The target is the ribosomal silencing factor RsfS from Salinispira pacifica.

Target sequence: MSENMSEQMNEQEIHREAVKNTARFMDEIKLEDVVTLDFQGKSSITDYYIIATVNSYGQLRGAVKRLHEYFYQQQIDCRGGKKQSEEDNWTLLDCDYFIIHLMTKEARAFYDLEKLWFEAERLETGA

Starting binder sequence: QSEYEEEIEEAQKEAEAGNLEEAIELMIKVLVKIQDDEDDDEDIREARRLLPPLMGKAIKEAIALQAQ

Co-folded model of the target and the binder:
Amino acid sequence: MSENMSEQMNEQEIHREAVKNTARFMDEIKLEDVVTLDFQGKSSITDYYIIATVNSYGQLRGAVKRLHEYFYQQQIDCRGGKKQSEEDNWTLLDCDYFIIHLMTKEARAFYDLEKLWFEAERLETGA
Amino acid sequence: QSEYEEEIEEAQKEAEAGNLEEAIELMIKVLVKIQDDEDDDEDIREARRLLPPLMGKAIKEAIALQAQ
Repeated sequence: MSENMSEQMNEQEIHREAVKNTARFMDEIKLEDVVTLDFQGKSSITDYYIIATVNSYGQLRGAVKRLHEYFYQQQIDCRGGKKQSEEDNWTLLDCDYFIIHLMTKEARAFYDLEKLWFEAERLETGA
Repeated sequence: QSEYEEEIEEAQKEAEAGNLEEAIELMIKVLVKIQDDEDDDEDIREARRLLPPLMGKAIKEAIALQAQ
């Protein structure tokens, strides 16, 4: 009996690669300081966060549009960000097994979300 | 009272019970819903304004407890 490695990546491996590819895409479109957190089952609502800084409302709007287009092409279900305001400093996209946090520099420093889950594993994305 | 306000209240009850990480996660899910809601209802705008400061308070409290 042979192992069925070429037919199947398990769902975890598929999700992990999708998250890594998404983080690379976010870096390619010039979102700043892209960080990926792997909760390894510790979060009740998701498996990963991807956190990035937006430097302007224009960048936020463009990034949300490009991310939704990217996810459509990748067949990743994603919700969030349809209603944006210039006053928003923390925008969320929920892609089921990962959540994207787009934050202004000031909000990212103020809320300090990454410190709360400091012990979560950081994924190496090559970005 | 909007459905978002009820969900926020539920998350605050979790925070009061000491379940700060669960409260934060609930608030994140609510914020995603609010930001995906294209309605410009006054109740939605109020919930949208209210939620981030509450999340920030819960986050800072959770971080403070980690340091103990």

Every structure and binding effect described here is computed, not measured.

## Variant 1: E3K

Q: How does E3K change predicted binding to the target?

A: It boosts predicted binding, so E3K is carried forward. The change reverses a charge in a loop near the binder's N-terminus. Neither Glu3 nor Lys3 touches the target consistently, so direct contacts don't explain the gain.

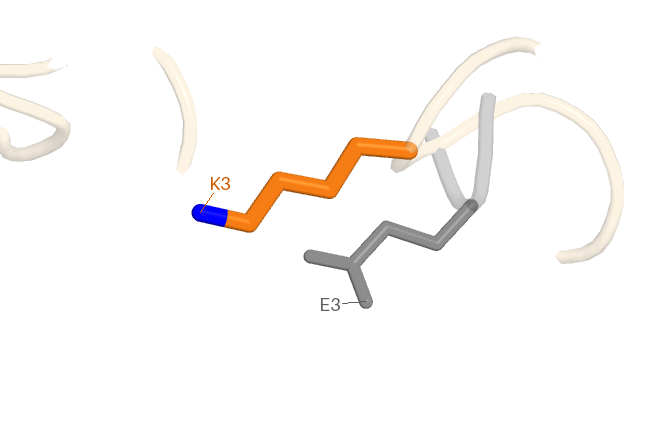
E3K, with no target residue near enough to draw; close-ups show the old side chain in gray, the new in orange and target residues in blue. Only one of the repeated predictions is pictured each time, with dashes for its possible hydrogen bonds; the discussion ignores those that don't recur across predictions.

## Variant 2: E38D+I63L

Q: True or false: with E38D+I63L, predicted binding falls short of the running best.

A: True, it is predicted to bind less well. The binder's loop residue 38 only grazes the target either way. In helix 3, Leu63 keeps Ile63's packing against the target's Lys115 and Leu116 but loses Asp112. Leucine's different branching may fit less snugly, though this pair cannot isolate the cause.

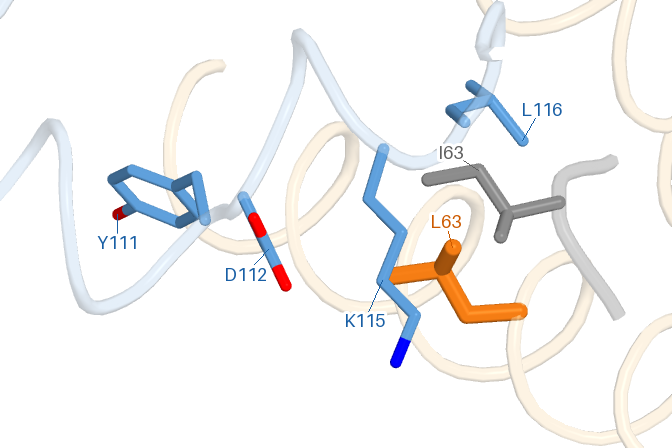
I63L beside the target's Tyr111, Asp112, Lys115 and Leu116.

## Variant 3: V32H

Q: Is the interaction with the target likely to be reinforced by V32H?

A: No, it is likely undermined, and severely. Val32, in the binder's helix 2, rests against the target's Arg79, Leu92 and Asp94. With histidine, no reliable bound structure emerges. A larger, polar ring probably cannot fit this spot.

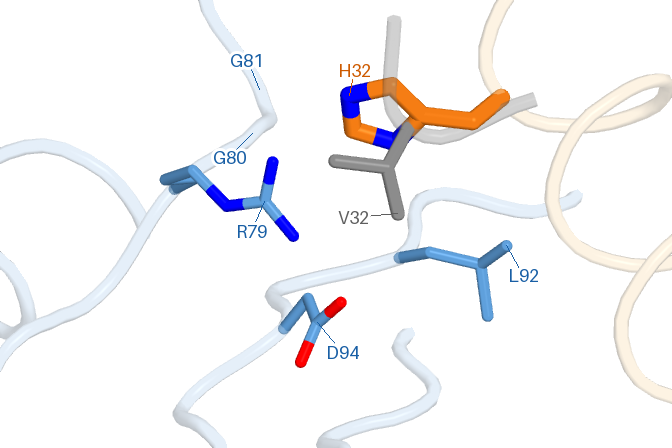
V32H with the target's Arg79, Leu92 and Asp94.

## Variant 4: R48K

Q: Briefly, what does R48K do to predicted binding?

A: It leaves predicted binding about as is, and is not kept. Arg48, in the binder's helix 3, forms a salt bridge with the target's Asp88 and a hydrogen bond to the backbone of Lys83. Lysine keeps the charge but merely brushes Lys83. Those links seem dispensable, or new packing along helix 2 offsets their loss.

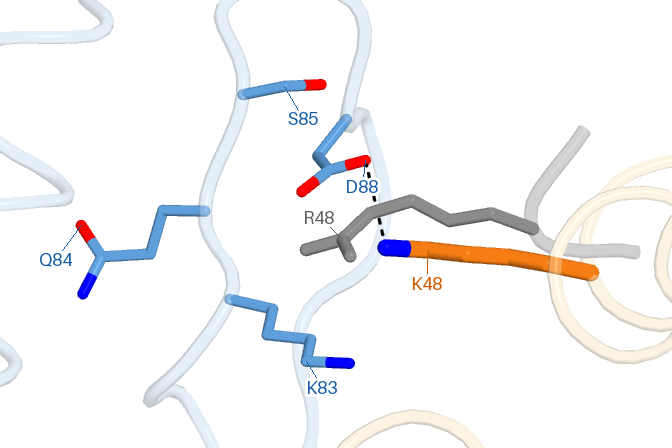
R48K near the target's Lys83 and Asp88.

## Variant 5: R48Q

Q: True or false: with R48Q, the binder is no longer expected to bind as well as the running best.

A: False; it is expected to bind better, and R48Q is kept. Neutral glutamine gives up the same salt bridge and hydrogen bond, and hardly reaches the target's Asp88. Elsewhere, the binder's Ile24, Ile28 and Asp36 gain contacts with the target's Leu116, Tyr49 and Arg79, respectively, while other contacts disappear. Removing a positive charge near the target's Lys83 may help, since lysine brings no such gain.

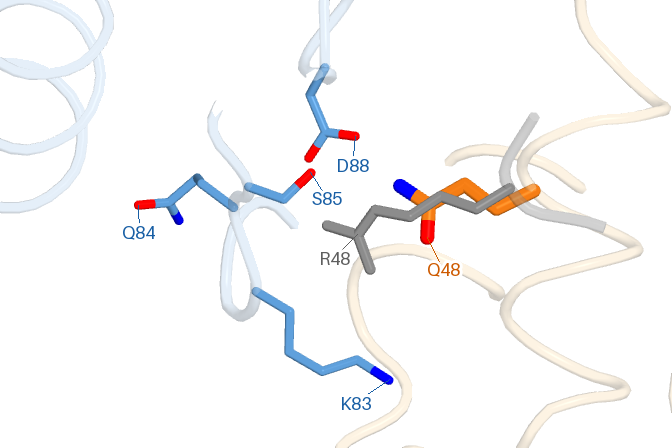
R48Q near the target's Lys83 and Asp88.

## Variant 6: V32A+M55L

Q: Is V32A+M55L likely to strengthen the interaction?

A: Yes, it is likely strengthened, and both changes join the running best. Ala32 keeps valine's contact with the target's Leu92 but lets go of Asp94. In helix 3, Leu55 lies against the target's Trp90, as methionine does. The binder's Ile28 gains the target's Trp90 and Leu92 while leaving Ile45. A smaller residue 32 may let helix 2 settle onto this hydrophobic patch, but neither change can take the credit alone.

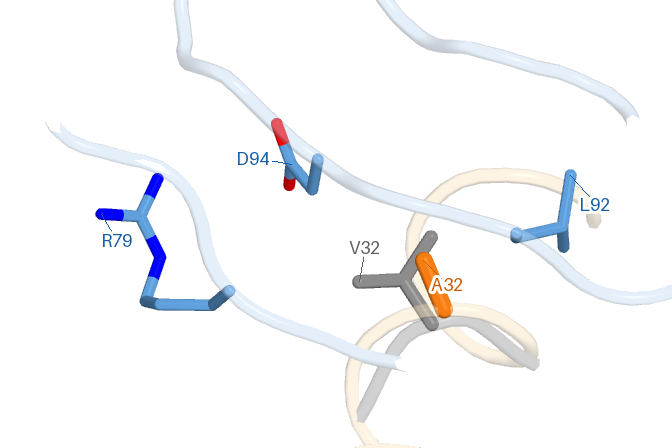
V32A with the target's Arg79, Leu92 and Asp94.

## Variant 7: E21I

Q: How, in short, does E21I affect modelled binding?

A: Modelled binding stays much the same, and the change is not adopted. Glu21, in the binder's helix 2, touches and hydrogen-bonds to the target's Trp117. Isoleucine cannot make that bond and leans on the target's Leu116 instead. The polar and hydrophobic options appear to be an even trade.

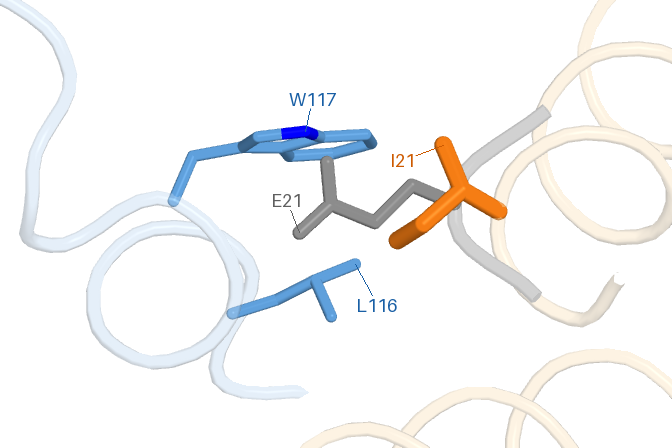
E21I beside the target's Leu116 and Trp117.

## Variant 8: E25P

Q: True or false: E25P lowers predicted binding relative to the running best.

A: True, predicted binding drops. The binder's Glu25 hydrogen-bonds to the target's Ser43 and packs against Ile45 and Trp117. Proline keeps the packing but loses the bond, and the binder's Glu21 parts from Trp117. Lacking a backbone NH, proline may also distort helix 2.

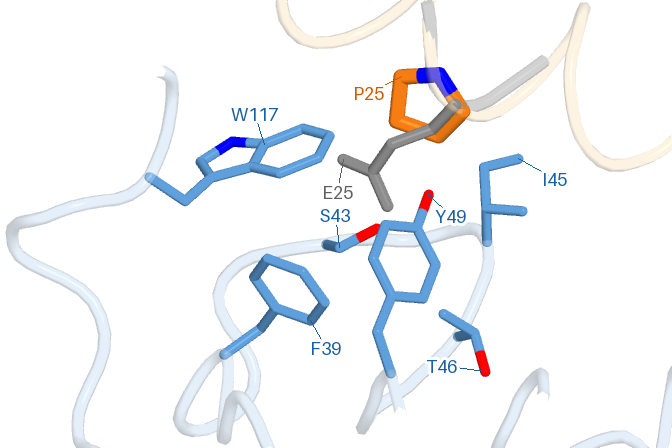
E25P among the target's Ser43, Ile45, Tyr49 and Trp117.

## Variant 9: E38D

Q: Is E38D on its own likely to reinforce the interaction?

A: No, it likely leaves it as is, and Glu38 stays. The binder's Glu38 now packs against the target's Lys82 and forms a salt bridge with it. The shorter aspartate loses the packing but keeps the bridge, so charge seems to matter more than length. This points to I63L as the liability in variant 2, although the binder has changed since then.

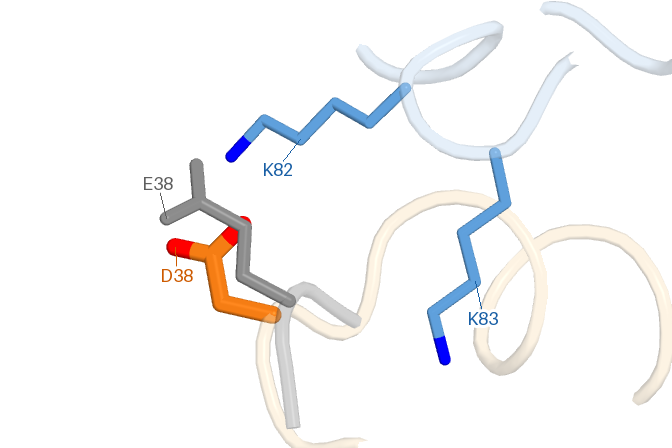
E38D beside the target's Lys82 and Lys83.

## Variant 10: I28V

Q: How does I28V alter expected binding?

A: It erodes expected binding. Ile28, in the binder's helix 2, nestles among the target's Tyr49, Trp90, Leu92 and His101. Valine, one carbon smaller, keeps Leu92 and His101 and picks up Ile99, but misses both Tyr49 and Trp90. It probably underfills this largely hydrophobic hollow.

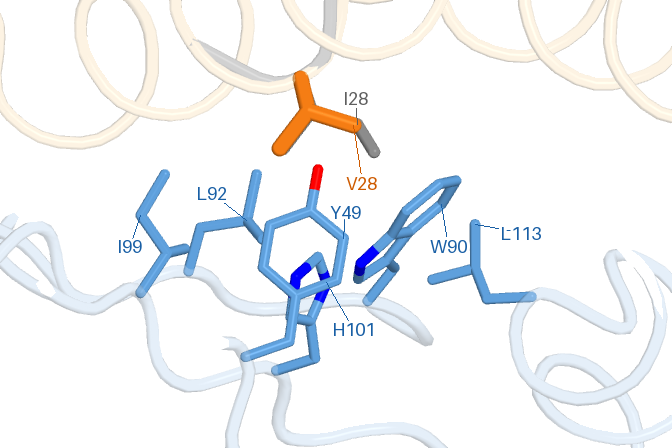
I28V among the target's Tyr49, Trp90, Leu92, Ile99 and His101.

## Variant 11: E22Q+I44Y

Q: True or false: with E22Q+I44Y, the binder no longer matches the running best in predicted binding.

A: True, it is predicted to bind more weakly. The binder's residue 22, in helix 2, only skims the target's Ser44 in either form. In helix 3, Tyr44 packs against the target's Lys83, which isoleucine scarcely reaches. Meanwhile the binder's Ile28 loses the target's Leu92, and Glu21 loses Trp117. The new contact may cost fit elsewhere, but either change could be responsible.

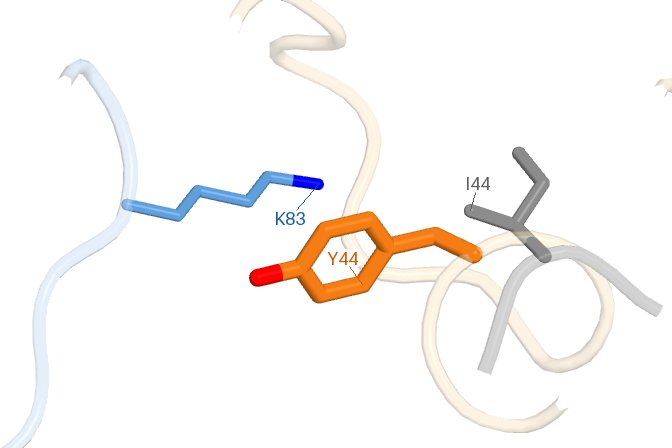
I44Y beside the target's Lys83.

## Variant 12: Q66I

Q: Is the interaction likely to be reinforced by Q66I?

A: No, it is likely undermined. Gln66, near the end of the binder's helix 3, hydrogen-bonds to the backbone of the target's Leu116. Isoleucine can only pack against that residue. Hydrophobic contact seems a poor substitute where the target offers a polar backbone group.

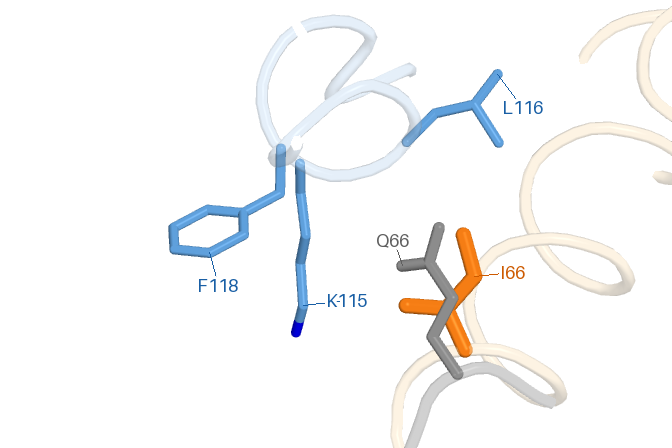
Q66I with the target's Lys115, Leu116 and Phe118.

## Variant 13: E38P+P52F

Q: Briefly, what does E38P+P52F do to computed binding?

A: It weakens computed binding. Proline at binder position 38 forfeits the salt bridge and packing with the target's Lys82. In helix 3, Pro52 hardly touches the target's Tyr111, whereas Phe52 reaches Trp90, which the binder's Ile28 then no longer contacts. The lost charge, a stiffer loop or crowding at Trp90 could each contribute.

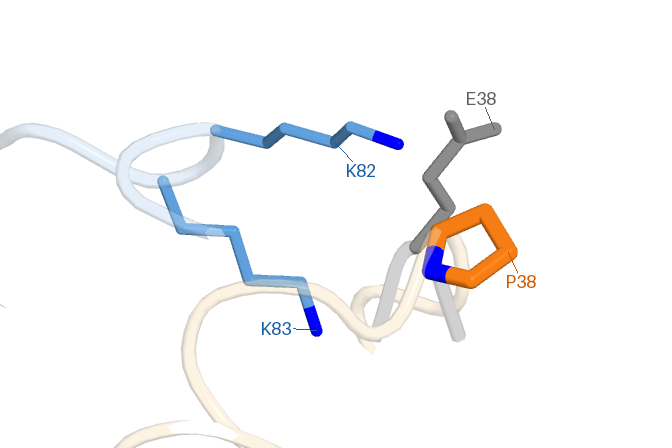
E38P beside the target's Lys82 and Lys83.

## Variant 14: E25D

Q: True or false: with E25D, the binder is expected to bind less well than the running best.

A: True, expected binding declines. The binder's Asp25 keeps the target's Ser43 and Ile45 and even adds a hydrogen bond to Tyr49. However, it no longer touches Trp117, and the binder's Glu21 loses its bond to that residue. Since proline also fares worse, this position seems to need both glutamate's reach and its polar tip.

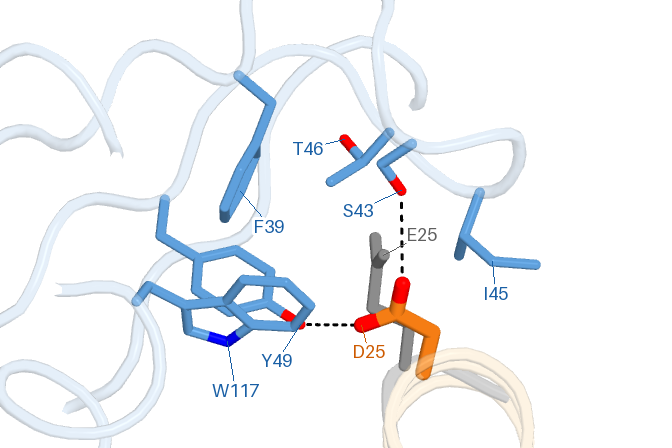
E25D among the target's Ser43, Ile45, Tyr49 and Trp117.

## Variant 15: L55A+I63Q

Q: Is L55A+I63Q likely to tighten the interaction?

A: No, it is likely left about as is, and the pair is set aside. The binder's Ala55 still touches the target's Trp90. Gln63 keeps the target's Leu116 and trades packing against Lys115 for hydrogen bonds to the backbones of Tyr111 and Asp112. Both changes may be harmless, or one may offset the other.

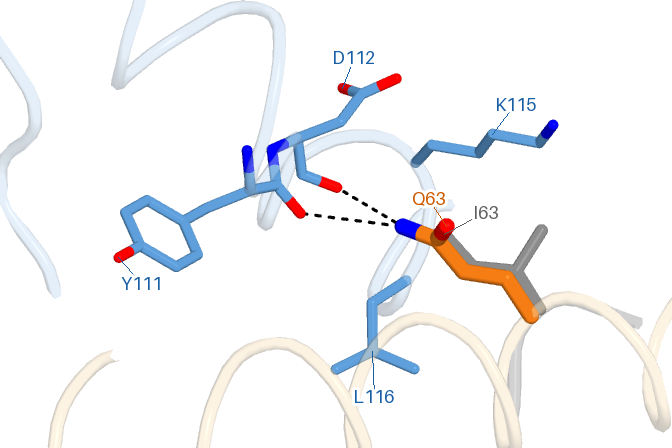
I63Q beside the target's Tyr111, Asp112, Lys115 and Leu116.

## Variant 16: Q35T+I63F

Q: In short, how does Q35T+I63F change predicted binding?

A: It erodes predicted binding sharply, leaving no trustworthy model of the complex. In the running best, Gln35 of helix 2 bonds through its side chain to the backbones of the target's Trp90 and Leu92, and through its backbone to those of Lys82 and Lys83. Threonine is probably too short to sustain this network. Phenylalanine at binder position 63 may also crowd the target's Lys115 and Leu116, so the blame cannot be assigned.

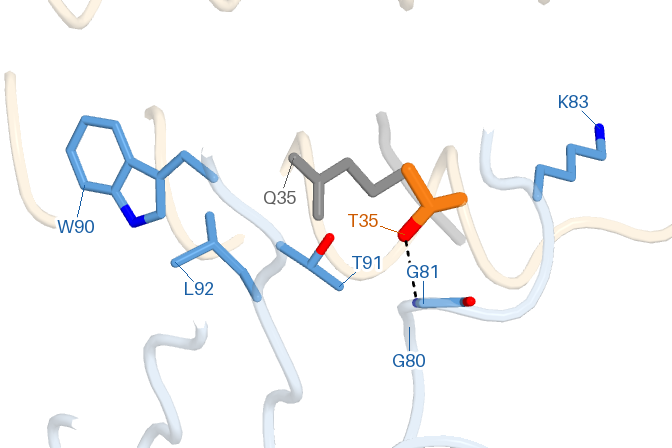
Q35T with the target's Lys83, Trp90, Thr91 and Leu92.

## Variant 17: L31I

Q: True or false: with L31I, modelled binding falls below that of the running best.

A: True, modelled binding is far weaker. Leucine and isoleucine at this spot in the binder's helix 2 both touch the target's Leu92, so the local contact doesn't explain the drop. Further along, the binder's Glu21 and Ile24 lose the target's Trp117 and Leu116, respectively. Branching closer to the backbone may shift the helix.

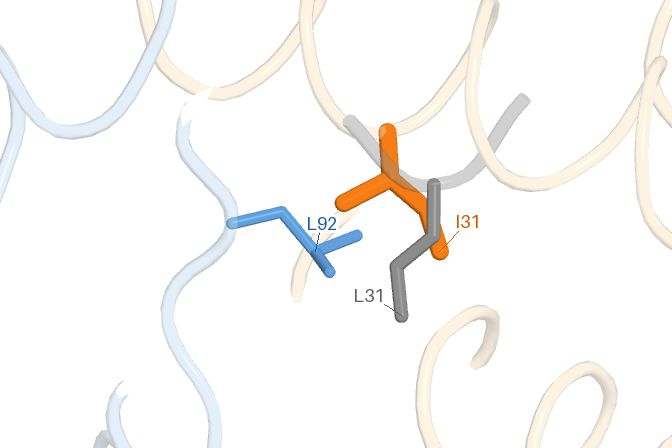
L31I beside the target's Leu92.

## What the target wants

The best design overall is variant 6, which carries E3K+V32A+R48Q+M55L. It is predicted to bind far better than the starting binder, and its interface is modelled with confidence.

Final binder sequence: QSKYEEEIEEAQKEAEAGNLEEAIELMIKVLAKIQDDEDDDEDIREAQRLLPPLLGKAIKEAIALQAQ

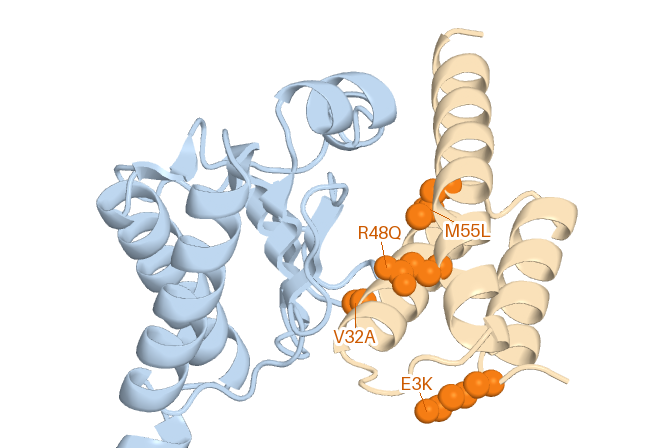
The final complex, with the target in pale blue, the binder in pale orange and the side chains that differ from the start as orange spheres.

The predictions favor a binder whose helix 2 fits closely against the target's hydrophobic patch around Trp90 and Leu92, using isoleucine at 28, leucine at 31 and a small side chain at 32. Along helix 3, the binder's Leu55 covers the target's Trp90, while Ile59 and Ile63 meet Leu116.

Around that core, they favor long polar side chains: the binder's Glu25 for the target's Ser43 and Trp117, Gln66 for the Leu116 backbone and, on less direct evidence, Gln35 for the backbones of Trp90 and Leu92. Either acidic residue at binder position 38 suits the target's Lys82, neutral glutamine at 48 does better than arginine or lysine, and position 21 accepts glutamate or isoleucine.

The predictions argue against histidine at binder position 32, isoleucine at 31 or 66, valine at 28, and proline or aspartate at 25. Threonine at 35 and leucine or phenylalanine at 63 are also suspect, though each appears only in a pair.